# A nanobody against the helix, loop and strand surface of a molybdopterin-binding protein

The site considered here, on a molybdopterin-binding protein from Actinomycetota, poses a mixed chemical problem. An acidic helix lies beside a loop of small, mostly nonpolar residues and a stretch of strand. A binder must accommodate carboxylates that are costly to strip of water, cover modest hydrophobic patches, and find partners for the backbone groups it buries.

The target sequence, which may be one domain of the protein: MERDLTIGEAAKALGVSADTLRRWDRDGRLRTVRDGRNRRRVPPDEVERLSTRPRRHETGTPLSARNSFPGVVRSVEVDGVMALVEIEAGPFLVTAAVTRDSVEEMGLAPGKPATARVKATSVMIEEGGRTG

The starting nanobody (VHH), 123 residues long: QVQLVETGGGLVQAGGSLRLSCAASGSTSSILTMGWFRQAPGKEREFVATITVRYGNTYYADSVKGRFTISRDNGKNMVYLQMHSLKPEDTAIYYCAAFAPLPSRSRITEYYWGQGTQVTVSS

The predicted pose of the binder on its target:
């Protein structure tokens, strides 16, 4: 972008609402300039700076909820007091080991919407291998 | 070993109401969850609502929340789907379902299905 943007144009470029950008400006988190009619403008280099920065989670999102995978139950296998539940979450199939009581309480059964969650500290990272 | 029979389907005007009933018989003590699914012409069977047997908790598809109510008659093995504010897009065959371990020694839990009851909502 070669010219200063309106708040609306900048919000669209950054993938946020105009109200969000106005709040950032009020908080001193957005650099703005005024045009010849005293209208608020966002320099293109400020849009670039903000688009390359990591975004924080929205307010009220606890760390324990960051790894949430909304999906649909695919299967339930019950063995004594324990159960294995498979949840289809987009392209992924997530397996959870839960109690039988949880299955009975939550009504876990194929076709039911369910969200898999995992603590950040429990996520493991494996080095990626090259395949063709 | 679980048999399910649905009743209460029919033709209704948009905005109208229907109440579906499902009677379960056979080896009903092992049922974990009962509910309703539906299948419109040319579409896959989709989840509508469930109620858990032990705890009585209810769950609904987003498309029916606030319009449909699932309930269960304790001791009679009956489950009901009260439908209000019906729309033409609710037109489908509605299937009663019971989720239970299979009677074999397998750990597999699967649905038992009723034969279905037609609900048609005219505009």
């Amino acid at each position: 972008m070669e010219r200063d943007l309106t708040i609306g144009e900048a919000a669209k470029a950054l993938g946020v609402s105009a109200d969000t950008l106005r709040r950032w400006d009020r908080d001193g988190r957005l650099r703005t300039v005024r045009d010849g009619r005293n209208r608020r403008r966002v320099p293109p280099d400020e849009v670039e700076r903000l688009s390359t920065r990591p975004r924080r989670h929205e307010t009220g999102t606890p760390l324990s909820a960051r790894n949430s995978f909304p999906g649909v139950v695919r299967s339930v296998e019950v063995d004594g007091v324990m159960a294995l539940v498979e949840i289809e979450a987009g392209p992924f199939l997530v397996t959870a080991a839960v109690t039988r009581d949880s299955v009975e309480e939550m009504g876990l059964a194929p076709g039911k919407p369910a969200t898999a969650r995992v603590k950040a500290t429990s996520v493991m990272i494996e080095e990626g291998g090259r395949t063709g | 070993q679980v048999q399910l029979v649905e009743t209460g389907g029919g033709l209704v005007q948009a905005g109208g109401s229907l109440r579906l009933s499902c009677a379960a018989s056979g080896s009903t003590s092992s049922i974990l969850t009962m509910g309703w699914f539906r299948q419109a012409p040319g579409k896959e069977r989709e989840f509508v609502a469930t109620i858990t047997v032990r705890y009585g908790n209810t769950y609904y598809a987003d498309s029916v929340k606030g319009r449909f109510t699932i309930s269960r008659d304790n001791g009679k093995n009956m489950v009901y789907l009260q439908m209000h504010s019906l729309k033409p897009e609710d037109t489908a065959i509605y299937y009663c379902a019971a989720f239970a371990p299979l009677p074999s020694r397998s750990r597999i839990t699967e649905y038992y299905w009723g034969q279905g009851t037609q609900v048609t909502v005219s505009s």

Numbering runs sequentially along each chain and follows no antibody scheme. All structures and changes in binding were computed, and none was measured. Each candidate was made from the best design at that point, called the parent, and compared with it. Substitutions always refer to the nanobody, which began without a reliable pose on the target.

## CDR2 and the ends of CDR3

The Y55A variant, set against the starting design, was predicted to be a weaker binder. It reduced a CDR2 tyrosine to a methyl group, giving up both an aromatic face and a hydroxyl. Neither design could be placed with confidence, so no particular contact could be blamed. The starting design remained the parent.

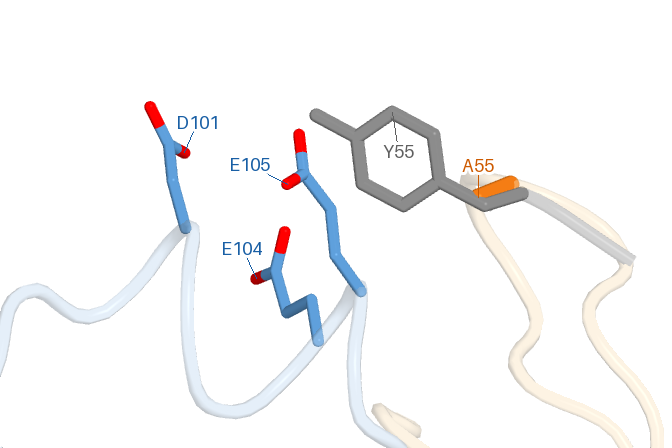
Y55A near target Asp101, Glu104 and Glu105, with the old side chain in gray, the new one in orange and the target's residues in blue. In every panel, a dashed line is a polar contact in that particular model; the text follows the consensus of the predictions, so the two can differ.

With R54K/F99H in place, predicted binding rose. A well-defined complex appeared, in which Lys54 of CDR2 formed salt bridges with Asp101 and Glu104 on the target's helix and also lay against Glu104. In CDR3, His99 rested on target Val76, Ala109 and Pro110. Lysine offers the carboxylates a more compact charge than arginine, and histidine keeps a flat ring while adding polar atoms. Either could have helped, since they arrived together. This candidate became the parent.

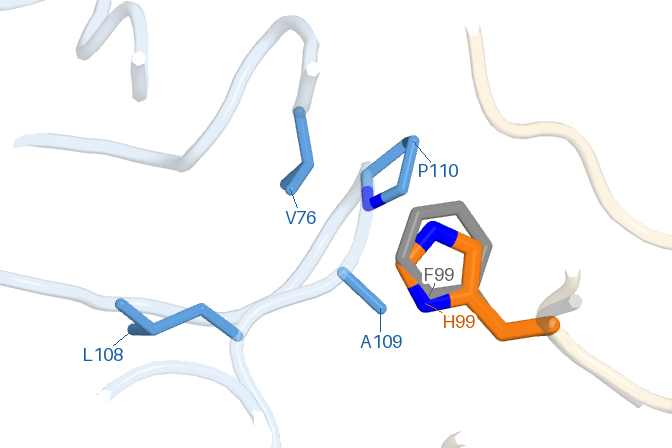
F99H beside target Val76, Leu108, Ala109 and Pro110.

Y111F was predicted to weaken binding severely. Tyr111, late in CDR3, had covered target Ala109 and Pro110 and made a hydrogen bond to the Pro110 backbone. With only its hydroxyl removed, the complex no longer had a dependable pose. The likely reading is that a ring this large needed a polar anchor to sit well against the loop. The tyrosine stayed.

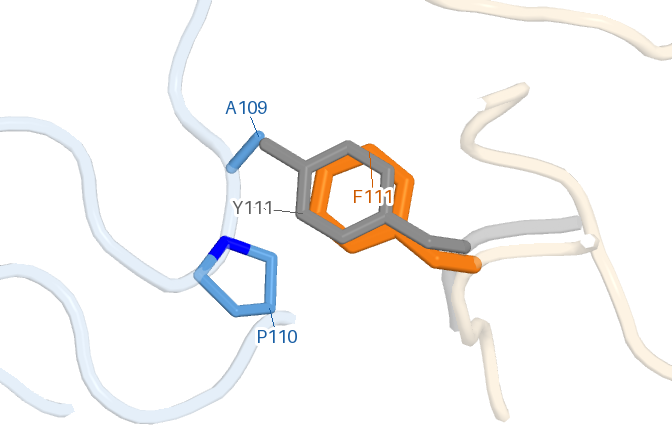
Y111F beside target Ala109 and Pro110.

The T33I/Y59R/Y111H variant was a far weaker binder than the parent in the prediction. Thr33 in CDR1 had only grazed target Gly107, whereas Tyr59 in CDR2 had lain across target Met106 and Lys112 and hydrogen-bonded to the backbone of Glu105. Arginine there would bring positive charge close to the target's lysine, and histidine at 111 might fall short of the tyrosine's backbone partner. The pose became uncertain and the causes could not be separated; the candidate was dropped.

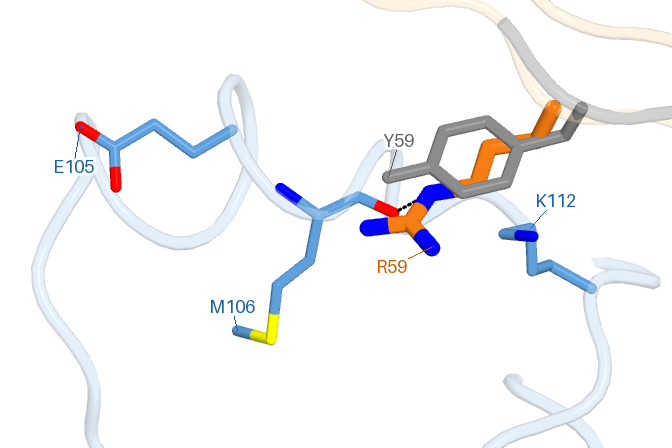
Y59R with target Glu105, Met106 and Lys112.

## CDR2 along the acidic helix

With Y59I in place, computed binding fell. Isoleucine is hydrophobic, but it is shorter than tyrosine, branches close to the main chain, and cannot hydrogen-bond to the backbone of target Glu105. No convincing pose remained, which suggested that nonpolar bulk alone did not satisfy this position. The parent was kept.

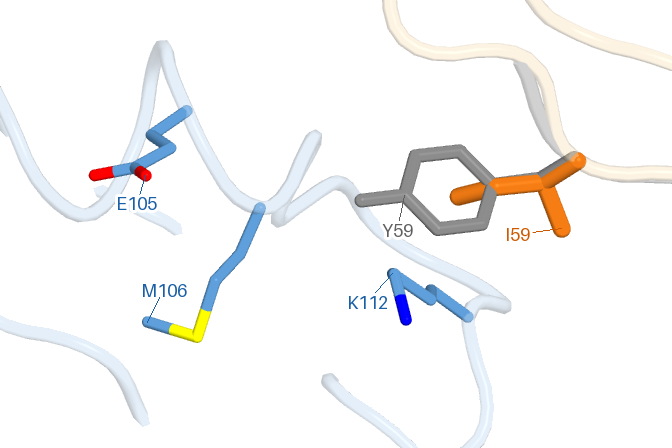
Y59I with target Glu105, Met106 and Lys112.

Y59S/P101E had essentially no effect on predicted binding. Ser59 gave up the tyrosine's contacts with target Glu105 and Met106 and made a hydrogen bond to target Lys112, against which framework Phe47 now also settled. In CDR3, Pro101 had only brushed target Val78; the new glutamate leaned on that valine and formed a salt bridge with target Arg100. These gains may have offset the loss of the ring, so the result did not show that serine alone would suffice. Neither substitution was carried forward.

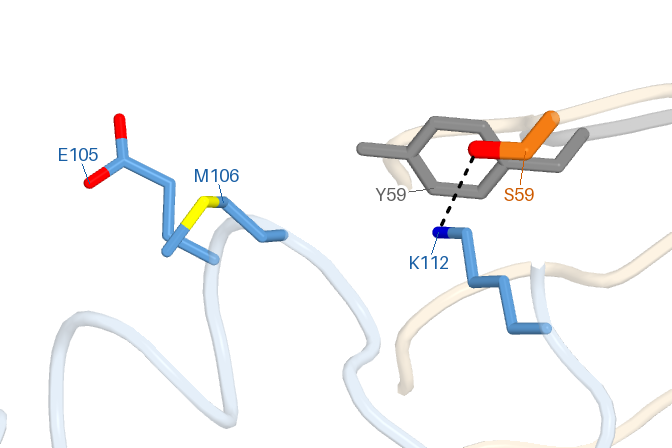
Y59S with target Glu105, Met106 and Lys112.

The K54R/H99D/Y111A variant was expected to bind much more weakly than the parent. It could not be placed reliably, leaving no evidence of the salt bridges that Lys54 had made with target Asp101 and Glu104. Aspartate put a charge where His99 had met a nonpolar patch, and alanine removed the ring that had covered target Pro110. With the helix and loop contacts disturbed at once, no single culprit emerged, and the parent stood.

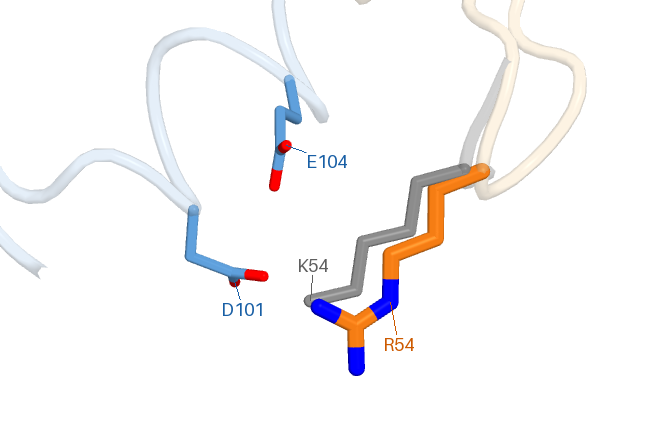
K54R near target Asp101 and Glu104, with the variant laid onto the earlier design's pose.

With T52S in place, modelled binding declined. Thr52 in CDR2 had pressed against target Glu104, and serine, which keeps the hydroxyl but lacks the methyl group, left the pose in doubt. The methyl may have filled space beside the glutamate, or threonine's branching may have steadied CDR2. Threonine was retained.

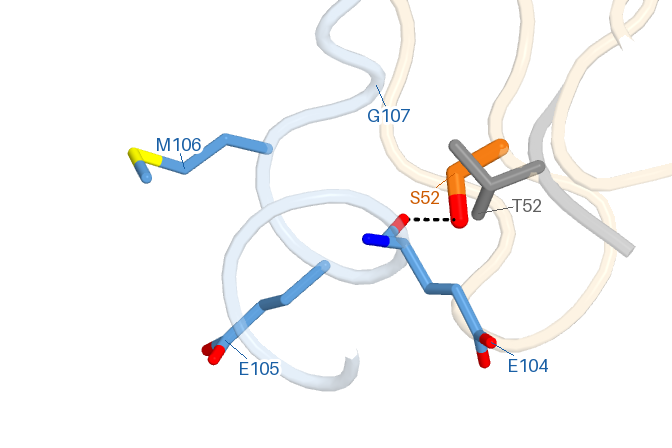
T52S near target Glu104, Glu105, Met106 and Gly107.

## CDR1 and its neighbouring loops

S30N left predicted binding about where it was. Neither serine nor asparagine at this CDR1 position made a lasting contact with the target, as would fit an exchange of small polar residues outside the interface. The substitution was not adopted.

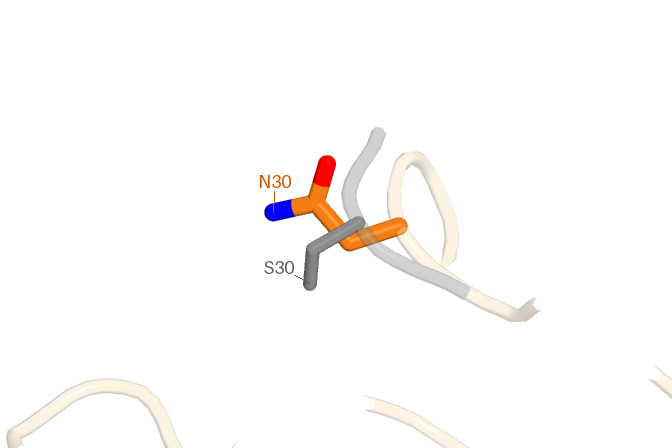
S30N, with no target residue close enough to be drawn.

The T52S/I108L/Y111K variant came out as a weaker predicted binder than the parent. Its pose was uncertain. Besides trimming Thr52, it reshaped Ile108, which had rested on target Glu77, and put a flexible, charged lysine in place of the ring over target Ala109 and Pro110. Since T52S had been unfavorable by itself, this result said little about the other substitutions. None was kept.

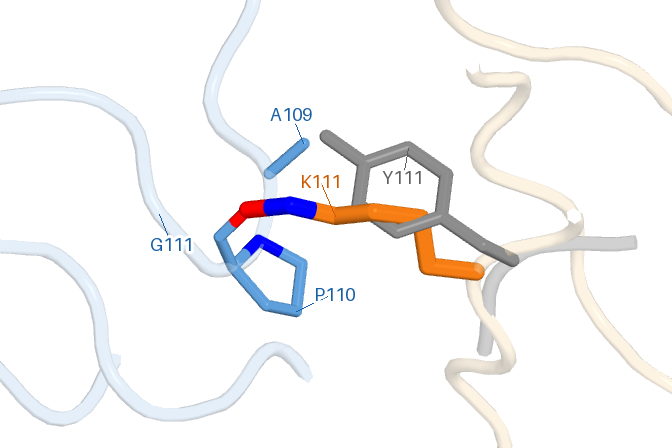
Y111K beside target Ala109, Pro110 and Gly111.

With L32G/T109E in place, predicted binding fell sharply. Leu32 in CDR1 had lain against target Glu104. Thr109 in CDR3 had fastened onto the target's strand, hydrogen-bonding to the Val76 backbone through both main chain and side chain while touching Val78. Glycine removes the leucine's packing and can loosen a loop, and glutamate brings a charge among valines without replacing the hydroxyl donor. Either might explain why no clear pose survived. The parent was unchanged.

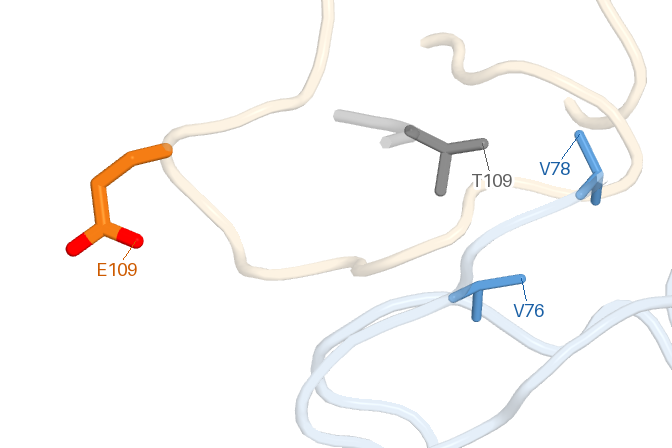
T109E near target Val76 and Val78, with the variant laid onto the earlier design's pose.

K54S/Y55H weakened binding in the prediction. Both positions had faced the target's helix, where Lys54 paired with Asp101 and Glu104, and Tyr55 hydrogen-bonded to Asp101 while spreading over Asp101, Glu104 and Glu105. Serine cannot balance those charges, and histidine offers a smaller ring with less reach. The unsettled pose was consistent with a poorer match to the helix, although the shares of the loss were unknown. The candidate was set aside.

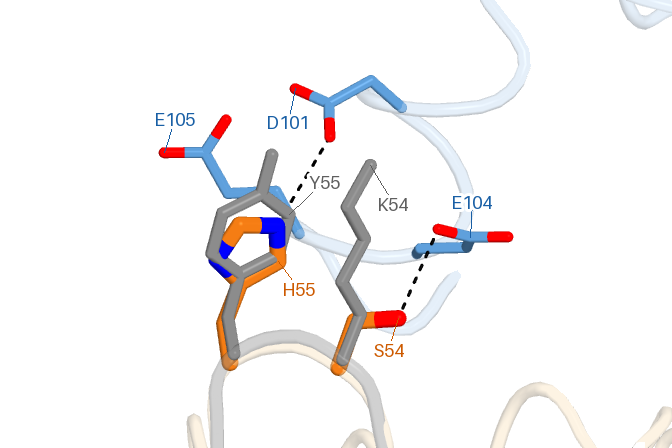
K54S/Y55H with target Asp101, Glu104 and Glu105.

The N57G/H99F variant, compared with the parent, was computed to be a weaker binder. Glycine removed the CDR2 side chain that had hydrogen-bonded to the backbone of target Glu105, while phenylalanine restored the starting residue beside target Val76, Ala109 and Pro110. The pose again became unreliable. That fitted a preference for histidine at 99, but losing Asn57 could equally have been responsible. Both parental residues stayed.

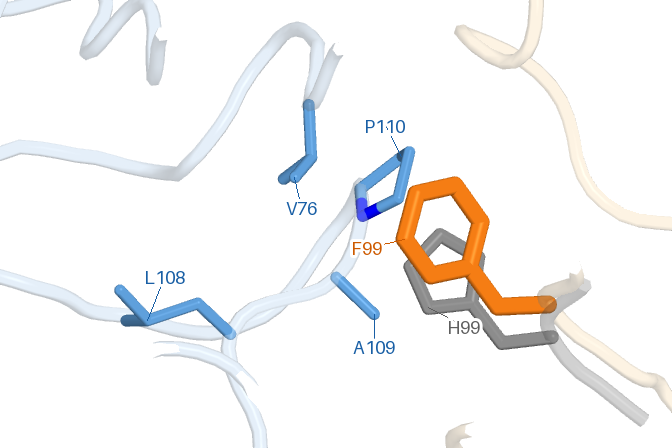
H99F beside target Val76, Leu108, Ala109 and Pro110.

## CDR3 on the target's loop and strand

With Y111T in place, predicted binding increased. Threonine only skimmed target Pro110, giving up the tyrosine's hydrogen bond and its cover of Ala109, and the main-chain hydrogen bond between binder Thr109 and target Val76 also went. Elsewhere the fit tightened: Thr33 closed onto target Gly107, and Phe47 and Thr50 onto target Lys112. The smaller side chain seems to have let the nanobody reseat itself. This would reconcile the result with Y111F, which lost the hydrogen bond but kept the bulk. The candidate became the parent.

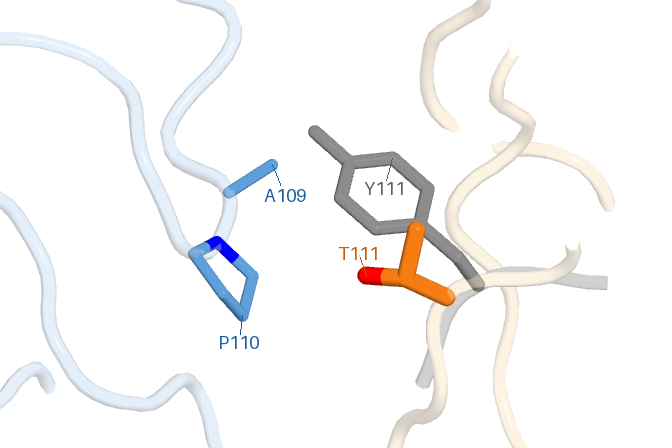
Y111T beside target Ala109 and Pro110.

M34L/L102V/T111M was predicted to improve binding greatly. Met111 made firm contact with target Pro110, which threonine had hardly reached, and His99 gained a hydrogen bond to the backbone of target Leu108. A flexible, nonpolar methionine can plausibly mould itself to proline without the rigid bulk of a ring. Position 34 in CDR1 and position 102 in CDR3 had no persistent target contact before or after, but they could have shaped the loops, so methionine cannot take sole credit. All three passed into the new parent.

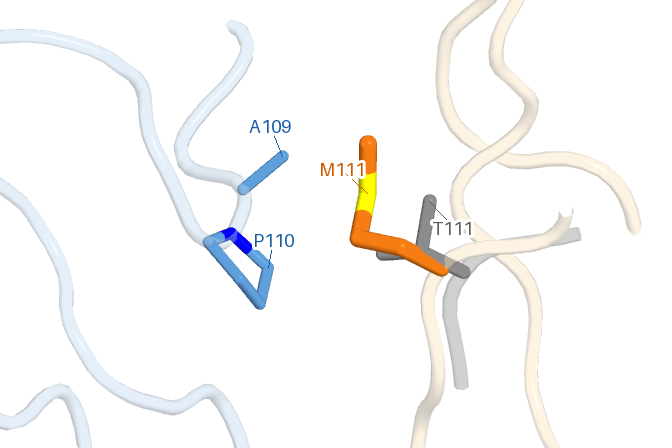
T111M beside target Ala109 and Pro110.

The H99L variant, set against this parent, was a much weaker predicted binder. Leucine still touched target Val76 and Ala109, but it lost both the contact with Pro110 and the hydrogen bond to the Leu108 backbone. The patch thus appeared to want more than hydrophobic contact, with histidine supplying both a flat ring and a polar partner for the main chain. His99 was retained.

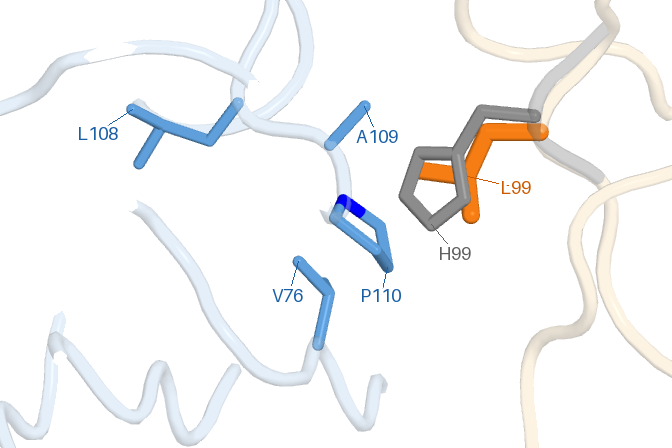
H99L beside target Val76, Leu108, Ala109 and Pro110.

With L32P/Y59N/I108V in place, computed binding dropped steeply. Pro32 still met target Glu104, but the shorter Val108 no longer held contact with target Glu77. Asn59 stayed against target Lys112 and hydrogen-bonded to the backbone of Met106 instead of Glu105, while losing the tyrosine's packing on Met106. Thr50 also came away from target Lys112, and Lys54 lost its salt bridge to target Glu104. The disturbance had spread beyond the altered positions and could not be assigned to any one of them. The candidate was not kept.

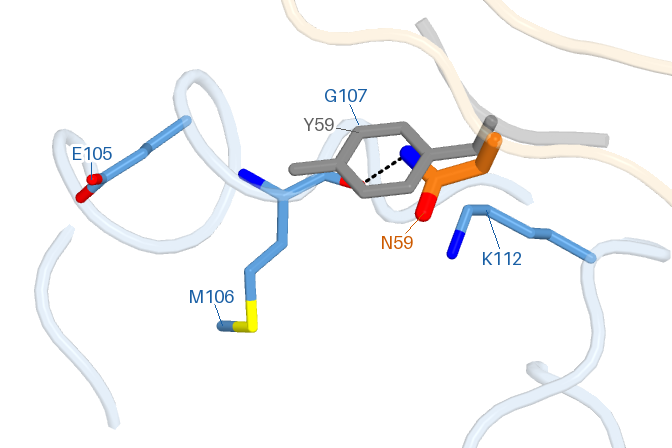
Y59N with target Glu105, Met106, Gly107 and Lys112.

## The interface as a whole

The best design carried M34L/R54K/F99H/L102V/Y111M relative to the start. It had a confidently modelled interface and was predicted to bind far better than the starting nanobody.

Its sequence: QVQLVETGGGLVQAGGSLRLSCAASGSTSSILTLGWFRQAPGKEREFVATITVKYGNTYYADSVKGRFTISRDNGKNMVYLQMHSLKPEDTAIYYCAAHAPVPSRSRITEMYWGQGTQVTVSS

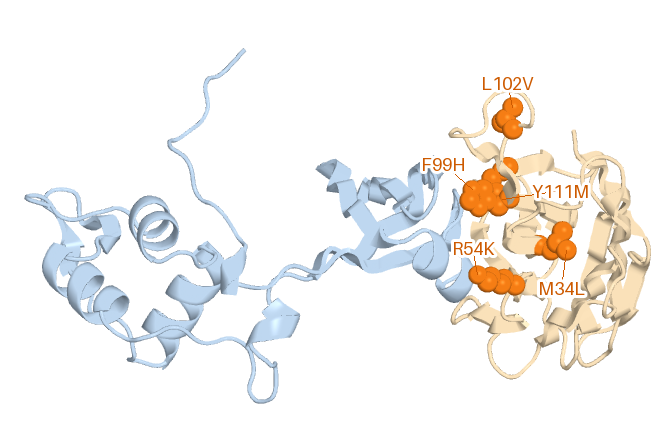
The whole final complex, with the target in pale blue, the binder in pale orange and the side chains that differ from the start as orange spheres.

Along the target's helix, the predictions favor charge complementarity supported by close packing. The binder's Lys54 paired with Asp101 and Glu104, Tyr55 covered the acidic side chains, and Leu32 and Thr52 rested on Glu104. Binder Asn57 and Tyr59 supplied hydrogen bonds to the target's Glu105 backbone.

At the target's loop, they favor a small polar ring at binder position 99 and a non-aromatic side chain at 111, with histidine and methionine in the best combination seen. Binder Thr33, Phe37, Phe47 and Thr50 extended this surface over target Gly107, Gly111, Lys112 and Pro113. On the strand, binder Thr109 and Ile108 met target Val76, Val78 and Glu77, while binder Arg107 paired its main chain with Val78 and its charge with Asp79, a contact that no substitution tested.

The clearest things to avoid, because each lowered predicted binding alone, are alanine at binder position 55, serine at 52, isoleucine at 59, leucine at 99 and phenylalanine at 111. Charged replacements at 99, 109 and 111 fared poorly too, though only in combinations. Overall, the predictions favor side chains that fit closely and provide polar partners for the target's backbone, without so much bulk at 111 that the rest of the nanobody cannot settle.